Client: What is the target, and where does the binder sit?

Consultant: The target is AlgF, an alginate biosynthesis protein from Pseudomonas. The site is a largely hydrophobic patch of strands with polar and charged residues around it, and a helical minibinder of 92 residues lays its first two helices across it. All structures and binding effects here are predicted rather than measured.

Client: The target sequence is: MAEPPFKNKQKALVRVQNLSGSKLTLKTADGKTDVVKDVGPQSHGDREINPVKVNLALFDGSKKVSDLKPLTLARGEVVCLYVTGSGGKLAPVWVKRPVKAD

The starting binder is: SLFEDLVEVFAQNASVGAQVLARFASQFSRRDIRRLRRRALIAKRRYNREELRAARADGKNSRRKRRRARRSYRRDMRRIRRVLRRAYRRAN

Predicted structure:
């Protein structure tokens, strides 16, 4: 599996690794802002975002299908969401990779 | 790296960890995946039980029991990490 492409180290990188059977979008929990859009089944998506504390959720189209634990993103941090499961029972897991000083 | 992600996923949820391993590393044997899942489930179940016991203990005993539970769980996870690394290397 390829490492996420991460260019601007002043931001944080969010990856969604979608191992479910549904196309999913990672949004802010209120549904107003797409973070990682249109991640197909057995596929992944990446996005650099500003370091922030954020409440995120998984959506199937406009329908929220999973709330996620609040997430605090630090500069240079990579966080990966591994999503498994099927139907209405998804099993999302966040993995934060440690920030390494250069 | 995928290896470090797998360790963390197993620590959070052994069933998810097994599914991630099965999807990303078809070279991992079903036996190794089942063994890792079982070890992680046993370690987590023991840890949850000991945390519950610690929560019921008074002050100093509660803190001591929590420290012991964490040490034991870290030991179990180090063993799981070694098994996962060996299986990962065999698959590659």
């Amino acid at each position: 599996m390829a490492e996420p492409p991460f260019k601007n180290k002043q931001k944080a990188l969010v990856r969604v690794q979608n191992l479910s059977g549904s196309k999913l979008t990672l949004k802010t929990a209120d549904g107003k802002t797409d973070v990682v859009k249109d991640v197909g089944p057995q596929s992944h998506g990446d996005r650099e975002i500003n370091p922030v504390k954020v409440n995120l959720a998984l959506f199937d189209g406009s329908k929220k299908v999973s709330d996620l634990k609040p997430l605090t993103l630090a500069r240079g941090e990579v966080v990966c969401l591994y999503v498994t499961g099927s139907g209405g029972k998804l099993a999302p897991v966040w993995v934060k990779r440690p920030v390494k000083a250069d | 790296s995928l290896f470090e992600d797998l360790v963390e996923v197993f620590a959070q949820n052994a069933s998810v960890g097994a599914q991630v391993l099965a999807r990303f590393a078809s070279q991992f044997s079903r036996r190794d995946i089942r063994r890792l899942r079982r070890r992680a489930l046993i370690a987590k179940r023991r840890y949850n039980r000991e945390e519950l016991r610690a929560a019921r203990a008074d002050g100093k005993n509660s803190r001591r029991k929590r420290r012991r539970a964490r040490r034991s769980y870290r030991r179990d996870m180090r063993r799981i990490r070694r098994v996962l690394r060996r299986a990962y290397r065999r698959a590659n």

Which residues meet?

Consultant: The binder's first helix covers target Tyr82, Val93 and Val95, reaching Met1, Trp94 and Arg97. Its second lies over target Met1, Gln17, Leu19, Gln42, Tyr82, Thr84 and Val93. Each variant is compared with the template, the best design so far, initially this one.

Client: I'd welcome your opinion on whether p.Glu8Asp + p.Arg49Met pushes the binder's affinity up or down.

Consultant: Far down, by prediction. Binder Glu8, in the first helix, rests against target Val95, while Arg49, in the third, has no stable target contact. The variant has no reliable docked structure, so I can't trace new contacts or divide the blame. The template stays.

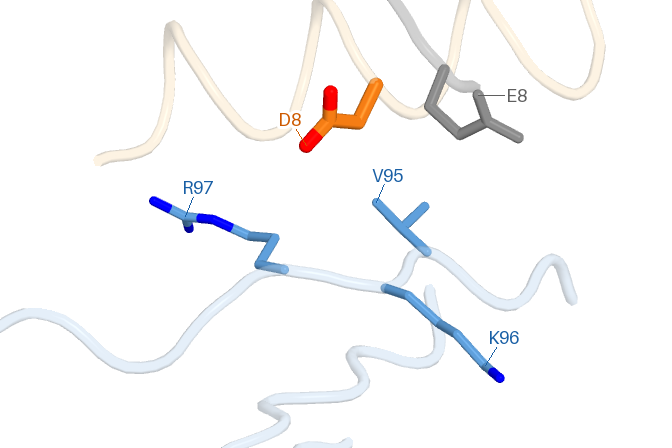
Replacement p.Glu8Asp near target Val95, Lys96 and Arg97, with the old side chain gray, the new one orange and target residues blue. These views use one predicted model apiece and draw its polar contacts as dashes; the discussion ignores those that don't recur across predictions.

Client: Does p.Leu2Met + p.Val16Ala + p.Phe24Tyr weaken or strengthen binding?

Consultant: It is predicted to strengthen it, and this becomes the template. Binder Met2 keeps leucine's contact with target Met1 and adds Tyr82. In the second helix, the smaller Ala16 meets target Thr84 instead of Val93. Phe24 lay against target Met1, Gln17 and Leu19; Tyr24 keeps Leu19 and hydrogen-bonds to Gln17. Binder Gln19 also gains a hydrogen bond to the target's Gly85 backbone. Tyrosine plausibly suits a spot where hydrophobic and polar surfaces meet, but no single replacement can take the credit.

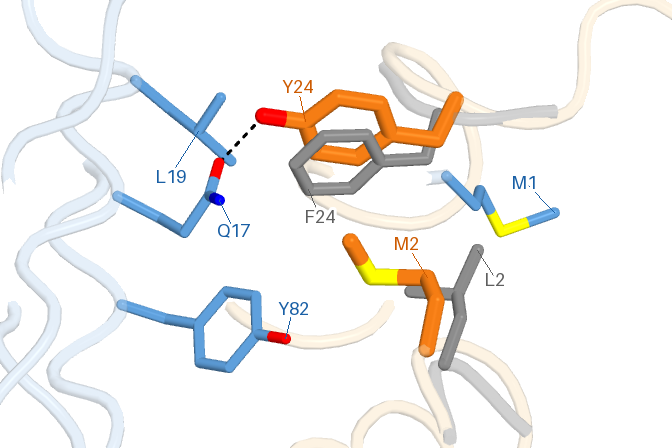
Replacements p.Phe24Tyr and p.Leu2Met with target Met1, Gln17, Leu19 and Tyr82.

Client: Explain what p.Glu8Asp does on its own.

Consultant: It impairs predicted binding, so Glu8 stays. Binder Asp8 still touches target Val95 and carries the same charge, so the contacts don't explain the loss. Aspartate is shorter and less favorable in a helix, and either could matter.

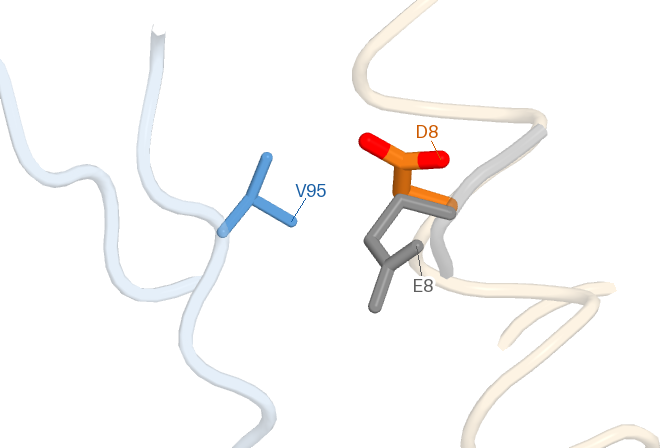
Replacement p.Glu8Asp beside target Val95.

Client: Would p.Gln12Glu push affinity up or down?

Consultant: Sharply down, in the prediction, and it is dropped. Binder Gln12, in the first helix, lies against target Val93 and hydrogen-bonds to the Trp94 backbone. With glutamate, no dependable binding arrangement emerges. The shape is similar, but a neutral amide that can donate hydrogen bonds becomes a charged group that cannot. I infer that the target's backbone here needs that amide.

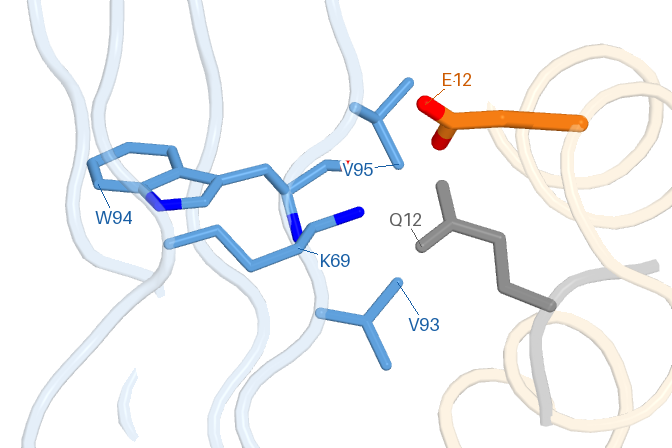
Replacement p.Gln12Glu, overlaid on the template's pose, with target Lys69, Val93, Trp94 and Val95.

Client: Does p.Asn48Phe weaken or strengthen binding?

Consultant: It strengthens computed binding and joins the template. Neither asparagine nor phenylalanine at this third-helix position holds a contact with the target, and binder Ala16 actually loosens from target Thr84. The contacts don't account for the gain; an effect on the binder's own fold is one possibility.

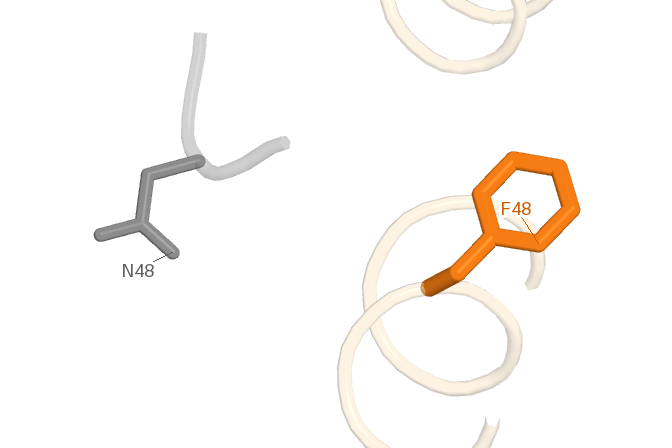
Replacement p.Asn48Phe, with the old binder overlaid on the new pose and no target residue near enough to draw.

Client: Explain what p.Glu8Phe does to binding.

Consultant: It is expected to impair it, so the template is unchanged. Binder Glu8 rests on target Val95, whereas Phe8 only grazes it. A hydrophobic neighbor doesn't guarantee that a ring will fit. Taken with aspartate, this suggests the position favors glutamate's long, flexible side chain.

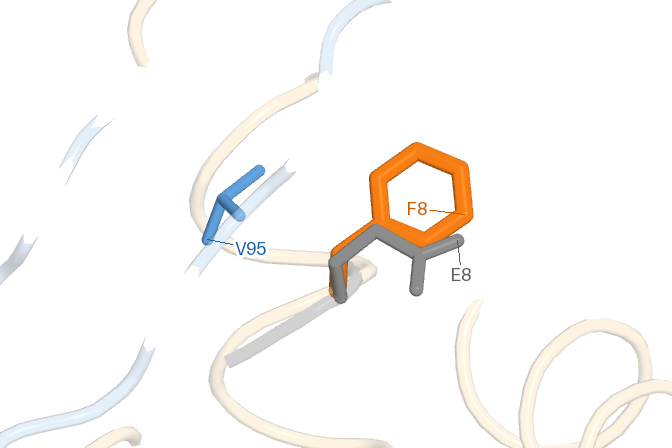
Replacement p.Glu8Phe beside target Val95.

Client: What's your opinion of p.Phe3Lys + p.Arg49Met: affinity up or down?

Consultant: Up, as modelled, and both enter the template. Neither binder position, in the first and third helices respectively, engages the target steadily before or after. Binder Tyr24 does gain contact with target Met1, so the benefit may be indirect, and I can't assign it to either replacement. Met49 was also in the first variant, which now points suspicion there toward Asp8.

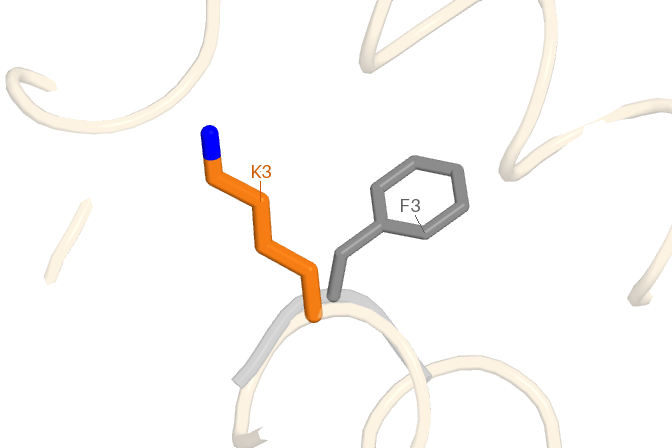
Replacement p.Phe3Lys, with no target residue near enough to draw.

Client: Does p.Gln12Met + p.Ala16Val weaken or strengthen binding?

Consultant: It weakens predicted binding greatly, and neither is kept. Binder Met12 touches target Val93 and Val95 but gives up glutamine's hydrogen bond to the Trp94 backbone. Ala16 only brushed target Thr84, Ala91 and Val93; Val16 settles against Val93, while binder Val9 loses its hold on that residue. Added hydrophobic contact apparently can't compensate, though the missing bond and possible crowding can't be separated.

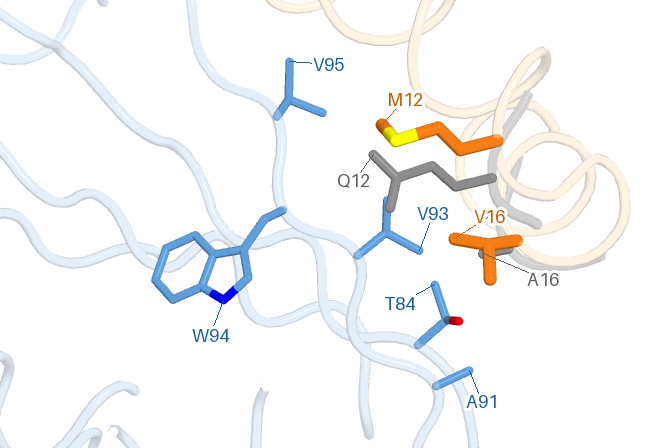
Replacements p.Gln12Met and p.Ala16Val with target Thr84, Ala91, Val93, Trp94 and Val95.

Client: Explain what p.Val9Ile does.

Consultant: It severely impairs modelled binding, so valine stays. Binder Val9, in the first helix, nestles against target Tyr82 and Val93. Ile9 keeps Tyr82 but trades Val93 for Val95. Isoleucine is only one carbon larger, so I infer a snug fit where even a little extra bulk shifts the packing.

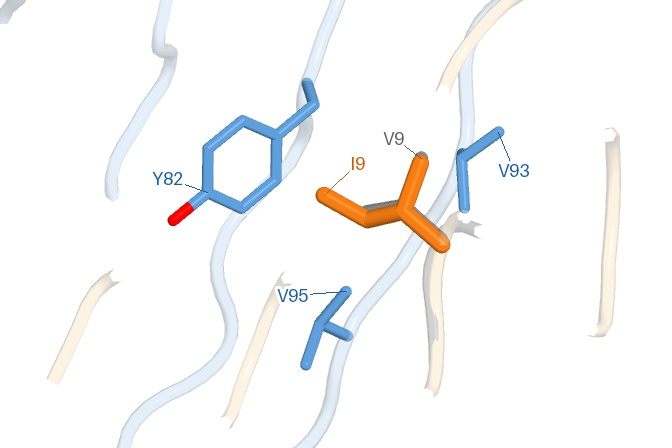
Replacement p.Val9Ile with target Tyr82, Val93 and Val95.

Client: Does affinity go up or down with p.Glu8Asn + p.Val9Gly + p.Tyr24Asn?

Consultant: The prediction is far down, and the template stands. The original binder residues cover target Val95 through Glu8, Tyr82 and Val93 through Val9, and Met1, Leu19 and Gln17 through Tyr24. The variant can't be placed with any certainty. All three side chains shrink, probably stripping packing from both helices, and glycine also tends to destabilize a helix.

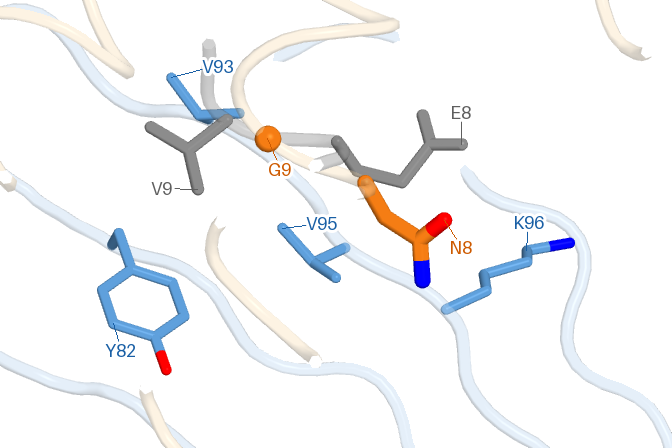
Replacements p.Val9Gly and p.Glu8Asn with target Tyr82, Val93, Val95 and Lys96.

Client: Does p.Met2Ile + p.Gln12His + p.Val20Leu weaken or strengthen binding?

Consultant: It is computed to weaken it greatly, so none carries forward. Binder position 2 moves from target Met1 to Tyr82. His12 keeps target Val93 but lacks the bond to the Trp94 backbone. Leu20, in the second helix, touches target Leu19 and Tyr82 as valine did, yet binder Tyr24 loses Leu19. The larger leucine may displace its neighbor, but the lost hydrogen bond is just as plausible a cause.

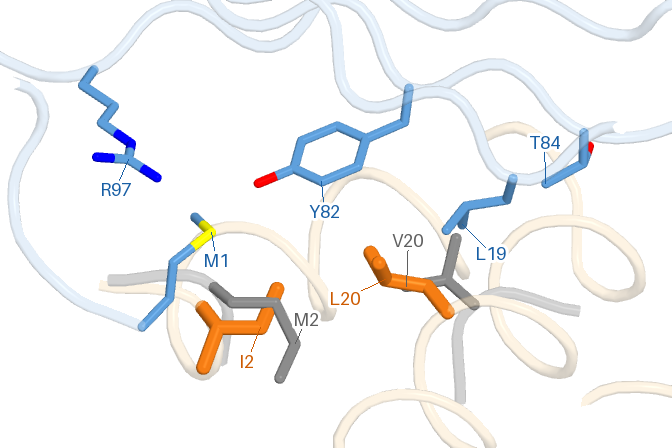
Replacements p.Val20Leu and p.Met2Ile with target Met1, Leu19, Tyr82, Thr84 and Arg97.

Client: Explain what p.Glu4Ala + p.Asp5Tyr + p.Gln19Asn does to binding.

Consultant: It heavily impairs predicted binding and is set aside. Binder Glu4 has no lasting target contact, but Asp5 touches target Tyr82 and Val95, hydrogen-bonds to Tyr82 and forms a salt bridge with Arg97. Binder Gln19 lies on target Thr84 and bonds to the Gly85 backbone. No trustworthy complex emerges for the variant. Tyrosine can't make that salt bridge, and asparagine may fall short of the backbone, though neither is tested alone.

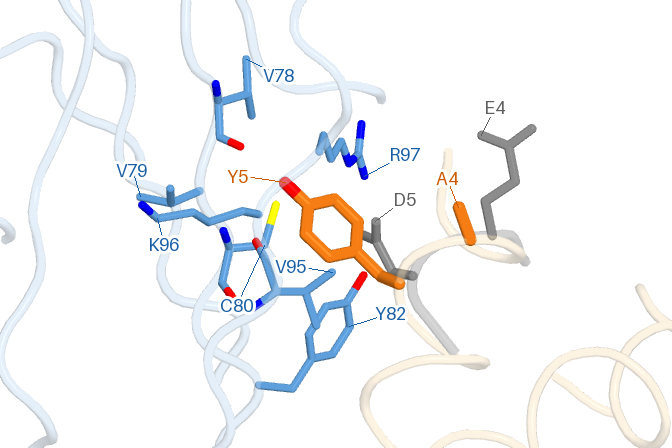
Replacements p.Asp5Tyr and p.Glu4Ala, overlaid on the template's pose, near target Cys80, Tyr82, Val95 and Arg97.

Client: Which way does p.Met2Leu push affinity?

Consultant: Neither direction, it seems, from the prediction, so Met2 stays. In the current template, binder Met2 touches target Met1; Leu2 keeps that and adds Tyr82 without a clear benefit. Either hydrophobic side chain appears to serve. This hints that the earlier gain involving Met2 owed more to Ala16 or Tyr24.

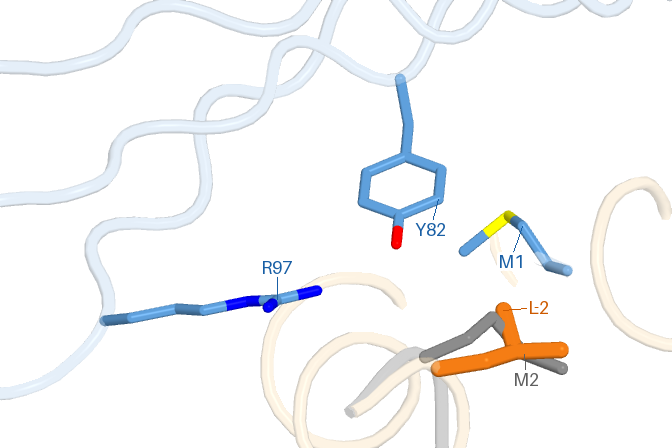
Replacement p.Met2Leu with target Met1, Tyr82 and Arg97.

Client: Does p.Ser1Arg weaken or strengthen binding?

Consultant: It weakens expected binding and isn't kept. Binder Ser1, just ahead of the first helix, skims target Glu3 and Arg97; Arg1 skims only Arg97. A positive charge near that target arginine may be unwelcome, but such faint contacts explain little.

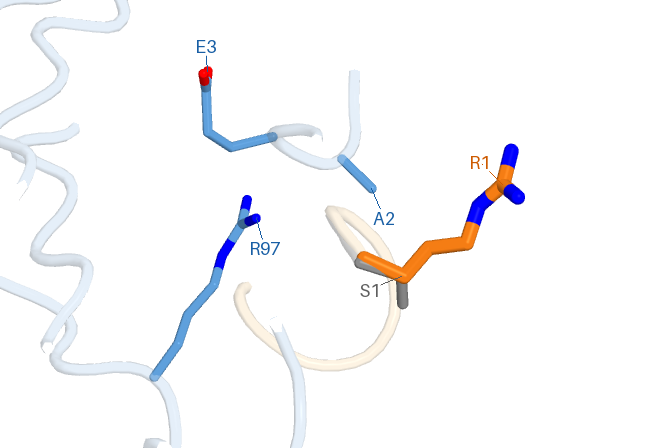
Replacement p.Ser1Arg with target Ala2, Glu3 and Arg97.

Client: Explain what p.Ser1Asn + p.Met2Glu + p.Val9Trp does.

Consultant: It impairs computed binding severely, leaving the template as it is. Binder Ser1 is peripheral, but Met2 meets target Met1, and Val9 sits against Tyr82 and Val93. The variant finds no convincing position on the target. Tryptophan probably overfills a space where isoleucine already fared poorly, and glutamate puts a charge at a hydrophobic contact. Their shares are unknown.

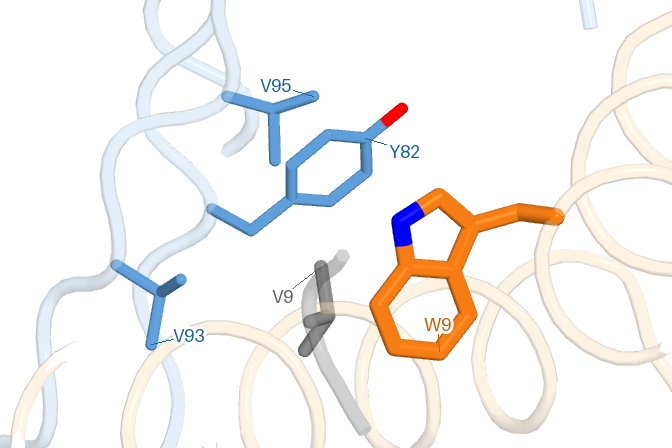
Replacement p.Val9Trp, overlaid on the template's pose, with target Tyr82, Val93 and Val95.

Client: I'd welcome your opinion on p.Gln12Arg + p.Gln19Thr + p.Arg23Ile: up or down?

Consultant: Down, by prediction, so these are dropped. Binder Arg12 keeps target Val93, loses the Trp94 backbone bond and brings its positive charge close to target Lys69. Thr19 keeps target Thr84 but loses the Gly85 bond. In the second helix, Arg23 hydrogen-bonded to target Gln42, whereas Ile23 leans on Leu19. The likely lesson is that packing doesn't make up for these polar links and the added repulsion.

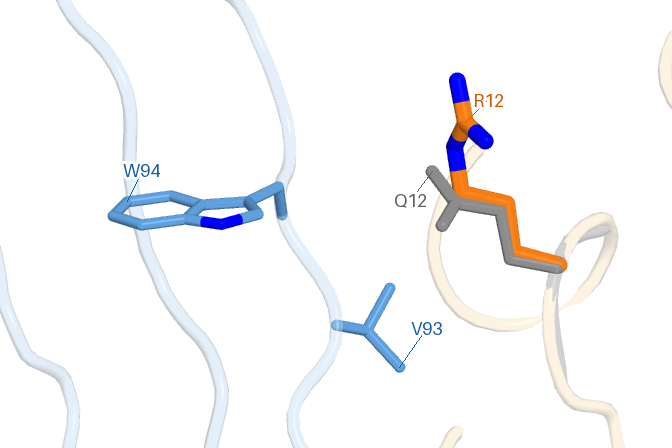
Replacement p.Gln12Arg with target Val93 and Trp94.

Client: Does p.Gln12Arg + p.Ala16Ser + p.Gln19Glu weaken or strengthen binding?

Consultant: It weakens predicted binding greatly and is not adopted. Binder Gln12 and Gln19 had bonded to the target backbone at Trp94 and Gly85, with Ala16 lightly touching Thr84, Ala91 and Val93. The variant's placement is too uncertain to give contacts. Swapping both neutral amides for charged groups plausibly disrupts those bonds, and serine adds polarity beside a largely hydrophobic surface.

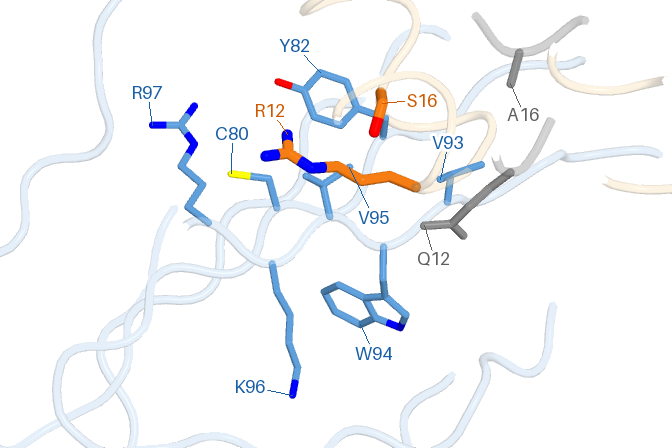
Replacements p.Gln12Arg and p.Ala16Ser, overlaid on the template's pose, near target Tyr82, Val93, Trp94 and Val95.

Client: Which design comes out best overall?

Consultant: The one carrying p.Leu2Met + p.Phe3Lys + p.Val16Ala + p.Phe24Tyr + p.Asn48Phe + p.Arg49Met. It is predicted to bind far better than the starting binder, with a confidently modelled interface.

Its sequence is: SMKEDLVEVFAQNASAGAQVLARYASQFSRRDIRRLRRRALIAKRRYFMEELRAARADGKNSRRKRRRARRSYRRDMRRIRRVLRRAYRRAN

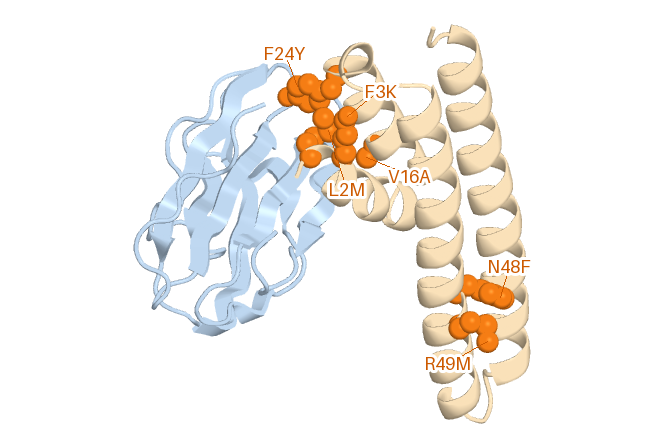
The final complex, with the target pale blue, the binder pale orange and side chains that differ from the start as orange spheres.

Client: So what does this target want from a binder?

Consultant: The predictions favor a closely fitted hydrophobic center surrounded by hydrogen bonds. The clearest preferences, from single replacements, are binder Val9 against target Tyr82 and Val93, Gln12 at the Trp94 backbone, and Glu8 beside Val95. Methionine or leucine serves at binder position 2.

With less direct evidence, they favor binder Asp5 for target Tyr82 and Arg97, a small Ala16, Gln19 for the Gly85 backbone, Val20 over Leu19 and Tyr82, Arg23 for Gln42, and Tyr24 for Met1, Leu19 and Gln17. Away from the interface, they favor Phe48 and the pair Lys3 and Met49, for reasons that remain unclear.

They argue against extra bulk at binder position 9, aspartate or phenylalanine at 8, arginine at 1, and giving up the glutamine at 12, even for a residue of nearly the same shape.